Changing the side chains of a nanobody against a bacterial nucleoside phosphorylase

The starting design was a 117-residue nanobody (VHH), modelled with its three binding loops against the strands and neighbouring loops of a bacterial pyrimidine/purine nucleoside phosphorylase. All structures and effects described here came from computation, not experiment.

Target sequence: MSQFDNVSVVKKANLYFDGKCVSHTVTFADGTRKTLGVIFPAALTFNTGAPEIMEINAGVCRVRLAGSDEWKTYGAGQQFDVPGNSSFDIEVTETLDYVCHFG

Starting design: QVQLQESGGGLVQAGGSLRLSCKASGIILRYNNTTWYRQAPGKERELVALISSGGRTRTVDSVKGRFTISRDNVQNTVYLEMNNLKPEDTAVYYCNAKIAPSGLEYWGQGTQVTVSS

Numbering runs sequentially along each chain and follows no antibody scheme. In the binder's CDR3, Pro101 nestled among the target's Phe46, Glu52, Met54, Phe88, Tyr98 and Cys100, with its backbone hydrogen-bonded to target Thr35. The binder's Ile99, Ala100, Ser102 and Leu104 added packing on either side, and its Lys98 hydrogen-bonded to target Asn14. CDR1 gathered mostly around target Asn47, while CDR2 met target Phe17 and Asp18. This design was the first running best, and each candidate was made from the running best of the moment.

When p.Leu104Phe was introduced into CDR3, predicted binding was greatly weakened. The leucine had rested against the target's Ala50 and Phe102, whereas the candidate could not be placed reliably on the target. Both side chains are hydrophobic, so the larger, rigid ring was the likely problem.

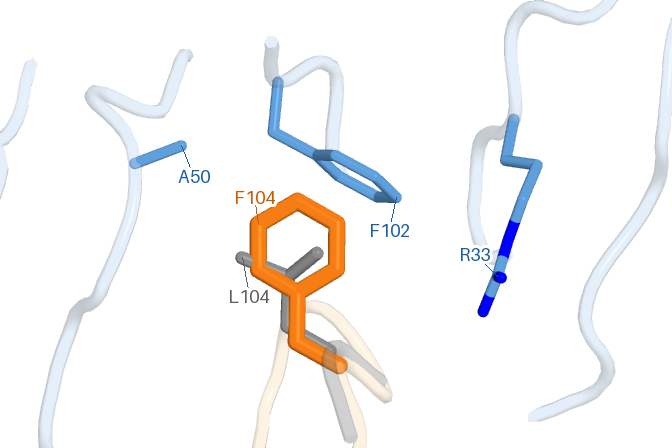
The p.Leu104Phe change is shown with the old side chain in gray, the new one in orange, and target Arg33, Ala50 and Phe102 in blue. In every panel, a dashed line is a polar contact in that particular model; the description keeps to bonds found in a majority of the models.

The paired changes p.Ile28Met in CDR1 and p.Ala100Met in CDR3 badly hurt predicted binding. The binder's Ile28 had hydrogen-bonded through its backbone to target Asn47, and its Ala100 had sat against target Tyr16 and Phe46. No dependable complex emerged. Methionine may have been too long for the alanine's place, but either change could have been responsible.

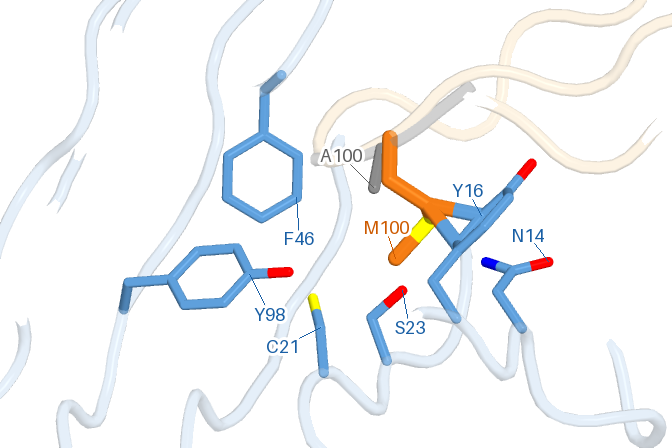
The p.Ala100Met change is shown with target Asn14, Tyr16, Cys21, Ser23, Phe46 and Tyr98.

If p.Tyr31Thr in CDR1 and p.Arg56Tyr in CDR2 were made together, the modelling indicated, binding would probably be compromised. Threonine met target Phe17 but gave up the tyrosine's packing on target Thr45 and Asn47, and binder position 56 lost its faint contact with target Asp18. The binder's Ser53 gained a hydrogen bond to the backbone of target Phe17, while its Ile99 came off target Asn47. Thinner coverage of that asparagine may explain the decline.

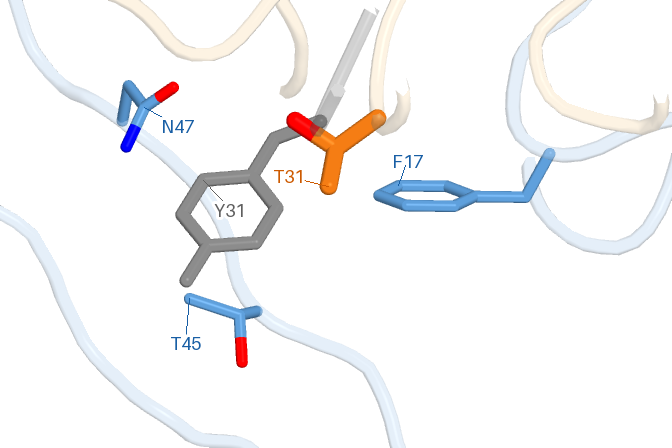
The p.Tyr31Thr change is shown beside target Phe17, Thr45 and Asn47.

Relative to the running best, p.Ile28Thr with p.Pro101Arg sharply weakened the modelled association. The candidate had no trustworthy placement, so the fate of the backbone bond from binder position 28 to target Asn47 was unknown. Proline stiffens a loop and here occupied a largely hydrophobic pocket, making the long, charged arginine the likelier culprit, though it was not tested alone.

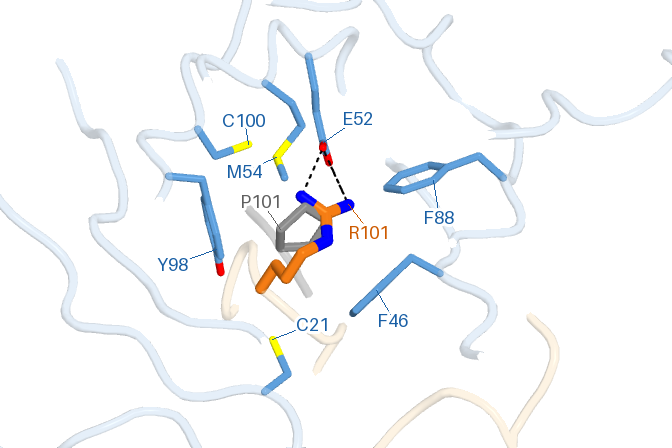
The p.Pro101Arg change is shown among target residues including Phe46, Glu52, Met54, Phe88 and Tyr98.

With p.Leu104Trp in place, predicted binding fell steeply. The leucine's fit against target Ala50 and Phe102 gave way to an uncertain arrangement of the two proteins. Tryptophan is larger still than phenylalanine, which reinforced the inference that space here was limited.

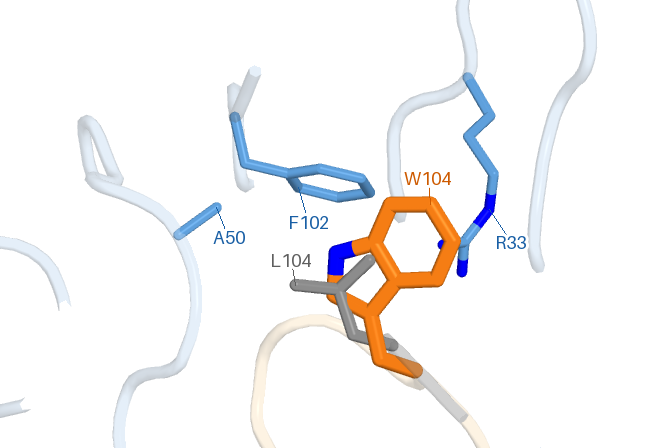
The p.Leu104Trp change is shown beside target Arg33, Ala50 and Phe102.

For p.Ser52Phe in CDR2 combined with p.Leu104Phe, the computed binding outlook was strongly negative. The first change removed the hydroxyl of a serine that had hydrogen-bonded to target Asp18, and no convincing complex was found. Because p.Leu104Phe had been very damaging alone, this candidate said little about binder position 52.

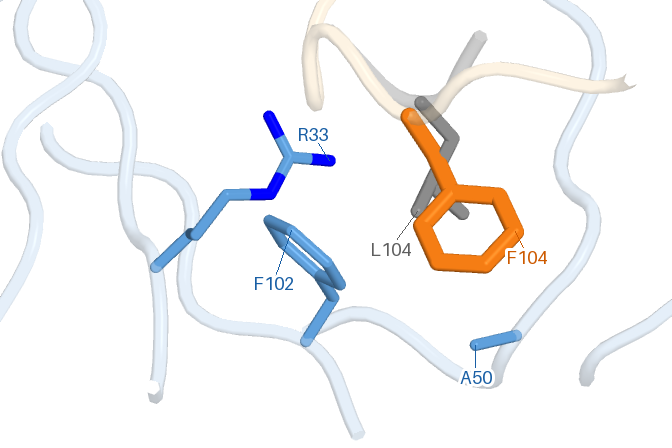
The p.Leu104Phe change from this pair is shown with target Arg33, Ala50 and Phe102.

When p.Ser102Gly was introduced into CDR3, expected binding was weakened. The serine had leaned on target Phe102, whereas glycine only grazed that residue and the target's Thr35, Glu52 and Cys100. The binder's neighbouring Pro101 also lost its packing on target Cys100. Glycine removes the side chain and frees the backbone, which may have loosened the proline's seating.

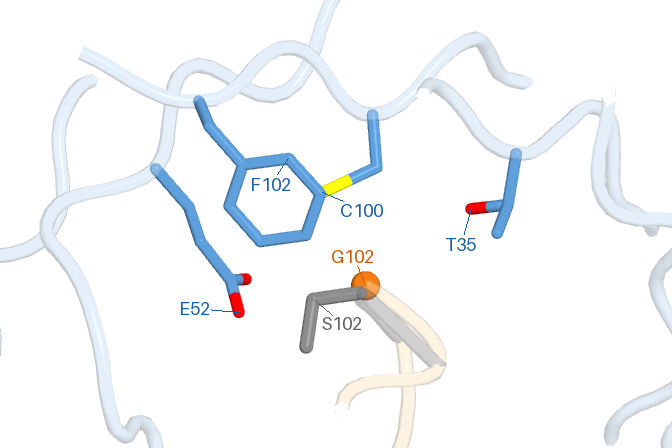
The p.Ser102Gly change is shown with target Thr35, Glu52, Cys100 and Phe102.

The p.Ser52Asn change was about neutral for predicted binding. Asparagine hydrogen-bonded to target Asp18 as serine had, although the binder's Lys98 no longer lay against target Tyr16. One small polar residue apparently stood in for another, and the starting design remained the running best.

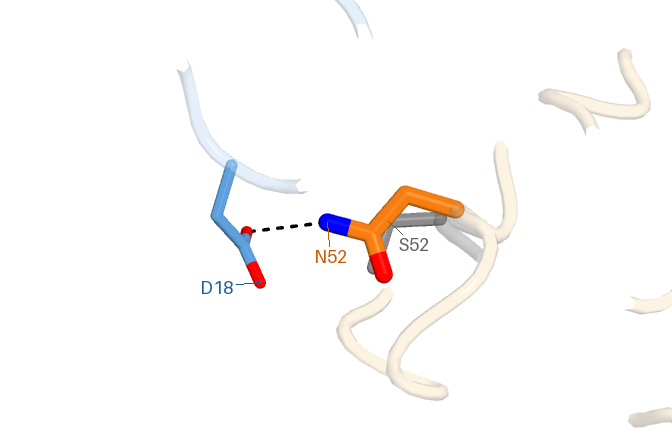
The p.Ser52Asn change is shown beside target Asp18.

If p.Ile28Gln were made, the prediction ran, binding would probably be improved. This CDR1 position kept its backbone hydrogen bond to target Asn47, while the binder's Lys98 lost its packing on target Tyr16, so the contacts did not explain the gain. A polar side chain may simply have suited a position that engaged the target through its backbone. The change was carried forward in a new running best.

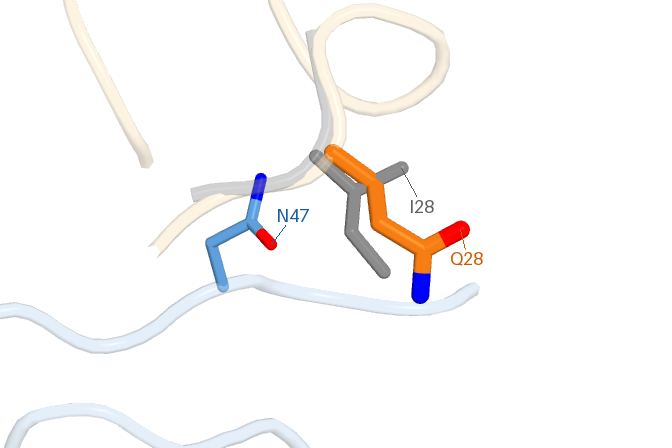
The p.Ile28Gln change is shown beside target Asn47.

Relative to that running best, p.Gln28His with p.Asn32Tyr greatly weakened the predicted association. The binder's Gln28 had held the backbone bond to target Asn47, which its Asn32 only brushed in that design. The candidate found no reliable position on the target. The added rings may have crowded CDR1, but their effects could not be separated.

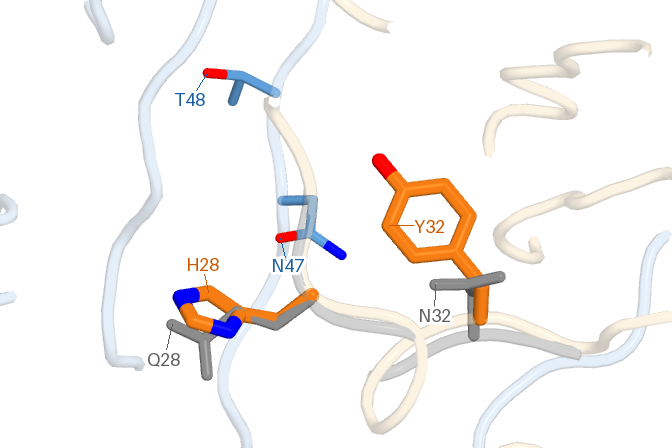
The p.Gln28His and p.Asn32Tyr changes are laid onto the earlier design's pose, beside target Asn47 and Thr48.

With p.Pro101Arg and p.Tyr106Ser both in CDR3, computed binding dropped sharply. The binder's Tyr106 had only skimmed target Gly49 and Ala50, while its Pro101 had filled the pocket. As with the earlier candidate carrying this arginine, no credible complex resulted, which pointed again to the loss of proline without isolating it.

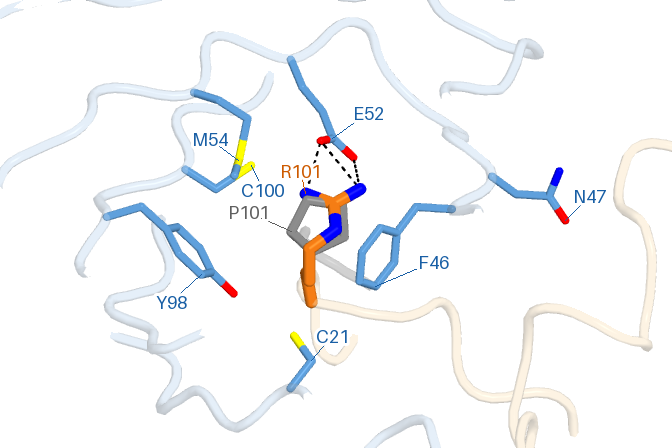
The p.Pro101Arg change is shown among target residues including Phe46, Glu52, Met54, Tyr98 and Cys100.

For p.Ile27Thr in CDR1 together with p.Ser52Tyr in CDR2, the predicted binding outlook was positive. Isoleucine had merely packed against target Asn47, whereas threonine, whose hydroxyl suits an amide partner, hydrogen-bonded to it. Tyrosine gave up the serine's bond to target Asp18 and lightly touched target Leu15. Elsewhere, the binder's Asn33 gained packing on target Tyr16, and its Arg58 came near target Lys12, a potentially repulsive pairing. The new hydrogen bond was a plausible benefit, but neither change could be credited alone. Both joined p.Ile28Gln in the running best.

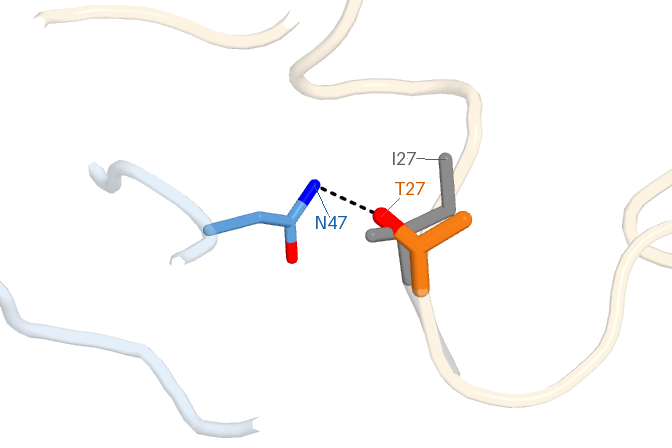
The p.Ile27Thr change is shown beside target Asn47.

When p.Gly54Glu in CDR2 and p.Ala100Lys in CDR3 were introduced, modelled binding was severely weakened. The candidate's placement was unresolved, leaving only the old contacts to reason from. Glycine had lain at the fringe of target Phe17 and Asp18, where glutamate might meet a like charge. Lysine, like methionine before it, may have been too long for the alanine's spot against target Tyr16 and Phe46.

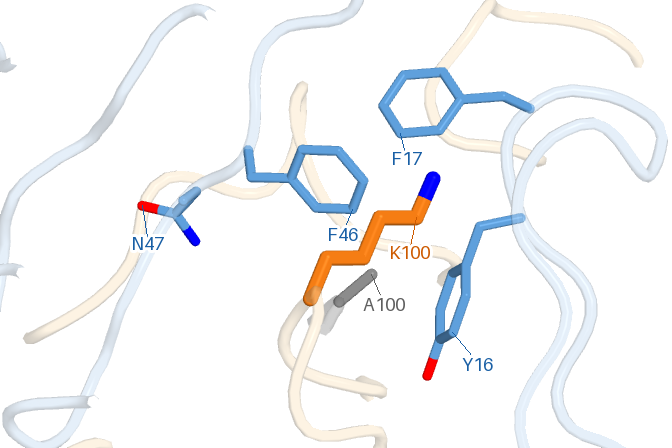
The p.Ala100Lys change is shown with target Tyr16, Phe17, Phe46 and Asn47.

The p.Leu104Phe change, now made in the updated running best, again badly hurt predicted binding. This time the contacts could be read. The ring kept target Phe102 but lost target Ala50, and the binder's Pro101 came away from target Glu52 and Cys100. New packing between binder Tyr106 and target Gly49 did not compensate. The extra bulk seemed to disturb the seating of CDR3.

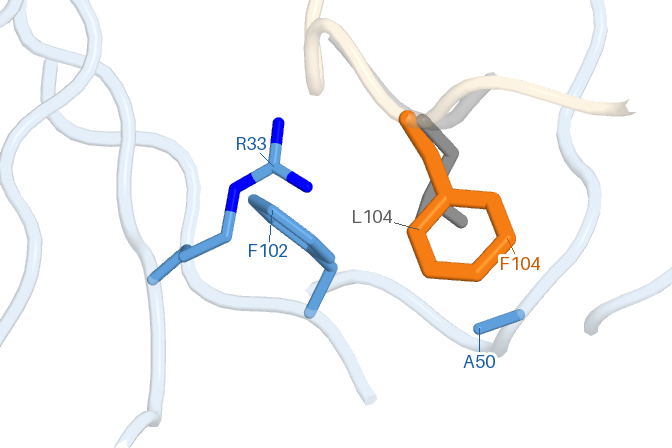
The p.Leu104Phe change is shown near target Arg33, Ala50 and Phe102.

If p.Ala100Ser were made, binding would be expected to suffer. Serine lay against target Tyr16 and Phe46 just as alanine had, so the contacts offered no explanation. One possibility was the cost of taking a hydroxyl out of water and setting it against aromatic rings.

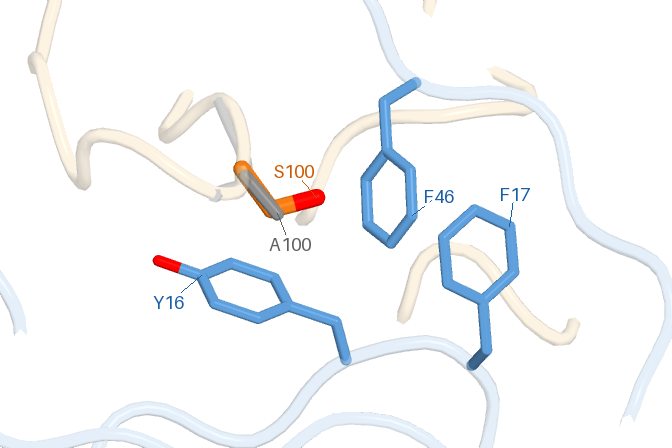
The p.Ala100Ser change is shown with target Tyr16, Phe17 and Phe46.

Relative to the running best, p.Ser102Phe greatly weakened the computed association. The serine had touched the target's Phe102, but offering that ring an aromatic partner produced no dependable complex. Taken with the glycine result, this suggested that the position needed a side chain yet had room only for a small one.

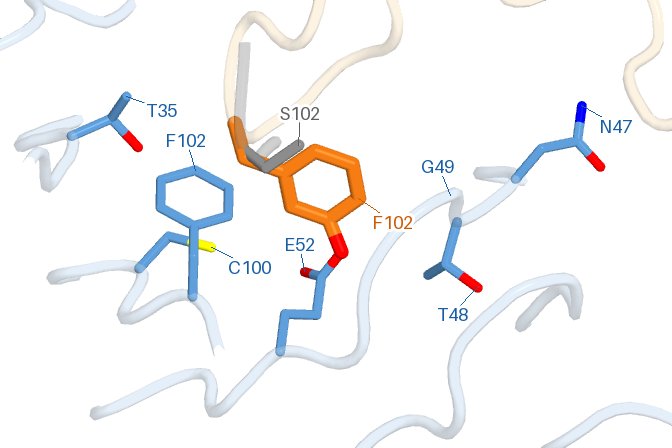
The p.Ser102Phe change is shown among target residues including Thr35, Glu52, Cys100 and Phe102.

With p.Lys98Tyr in CDR3, predicted binding fell a long way. The lysine had hydrogen-bonded to target Asn14, and the candidate could not be positioned with any certainty. A stiff ring probably could not reproduce the reach of a flexible chain tipped with an amine.

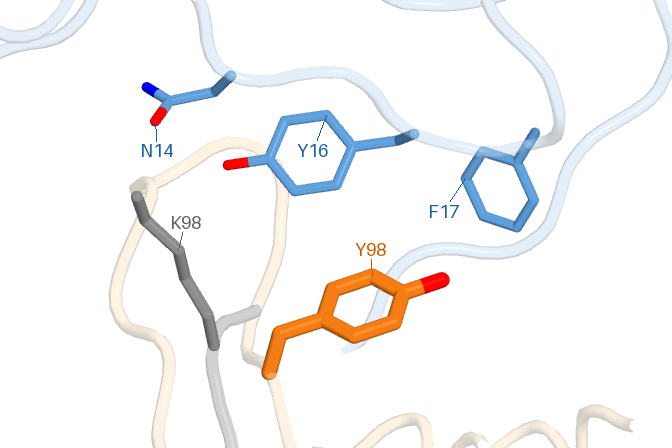
The p.Lys98Tyr change is shown with target Asn14, Tyr16 and Phe17.

For p.Tyr31Ile in CDR1, the modelled binding outlook was strongly negative. In the running best, tyrosine covered target Phe17, Thr45 and Asn47, and isoleucine exchanged the contact with target Thr45 for one with target Phe46. The binder's Asn32 also lost its hydrogen bond to target Asn47, and its Pro101 came off target Cys100. The broad ring may have supported the surrounding interface in a way that neither isoleucine nor the earlier threonine could.

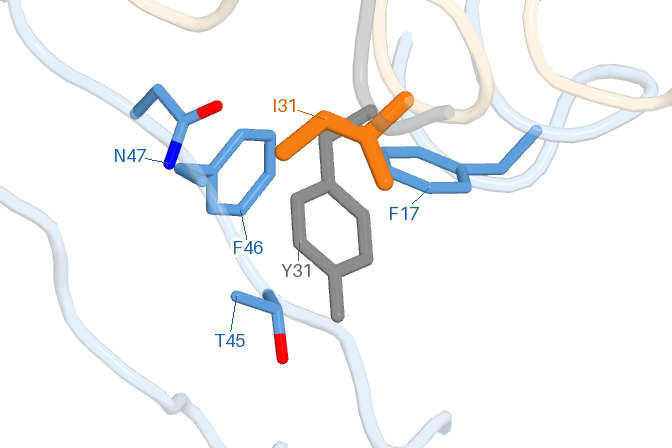
The p.Tyr31Ile change is shown with target Phe17, Thr45, Phe46 and Asn47.

When p.Leu104Gly was introduced, predicted binding was weakened. Glycine abandoned target Ala50 and Phe102 and scarcely reached target Arg33. The binder's Arg58 moved away from the like charge of target Lys12, but its Pro101 lost packing on target Glu52 and Cys100. Too little bulk thus seemed to unsettle CDR3 as well, though at less cost than the aromatic replacements.

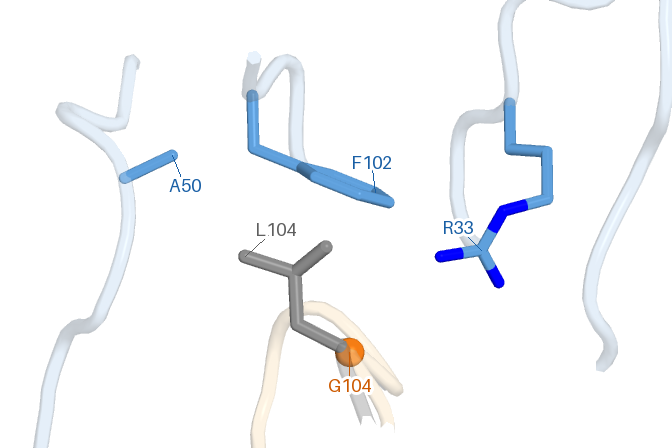
The p.Leu104Gly change is shown beside target Arg33, Ala50 and Phe102.

The best design overall carried p.Ile27Thr, p.Ile28Gln and p.Ser52Tyr. It was predicted to bind far better than the starting design, with a confidently modelled interface and an unchanged CDR3.

Final design: QVQLQESGGGLVQAGGSLRLSCKASGTQLRYNNTTWYRQAPGKERELVALIYSGGRTRTVDSVKGRFTISRDNVQNTVYLEMNNLKPEDTAVYYCNAKIAPSGLEYWGQGTQVTVSS

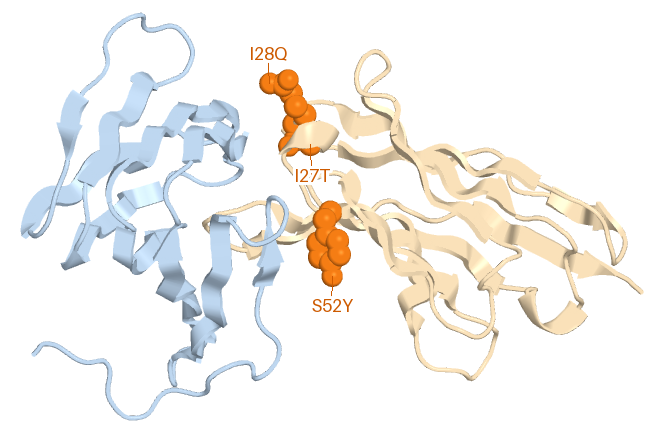
The whole final complex is shown with the target in pale blue, the binder in pale orange, and the side chains that differ from the start as orange spheres.

Against this target, the predictions favored a closely fitted CDR3. Proline at binder position 101 occupied the largely hydrophobic pocket around target Phe46, Met54, Phe88 and Tyr98. It was best flanked by a small nonpolar alanine at 100 and a small serine at 102. Binder position 104 preferred the medium-sized aliphatic leucine to either a ring or glycine, and position 98 preferred lysine, reaching target Asn14, to tyrosine.

In CDR1, the predictions favored hydrogen bonds around target Asn47, supplied by the binder's Thr27, Asn32 and the backbone of Gln28. The binder's aromatic Tyr31 packed alongside, and its Asn33 bonded to the backbone of target Leu15. CDR2 appeared more tolerant at position 52, which accepted asparagine or, alongside p.Ile27Thr, tyrosine. In the final design, the binder's Ser53 held target Phe17, and its Arg56 formed a salt bridge with target Asp18.

The predictions argued against aromatic bulk at binder positions 98, 102 and 104, glycine at 102 or 104, a hydroxyl at 100, and short branched residues at 31. Long or charged side chains at 100 and 101 also looked unfavorable, although they were tried only in paired changes. Overall, they favored preserving the fit of CDR3 and seeking gains in the other two loops, with polar residues near target Asn47.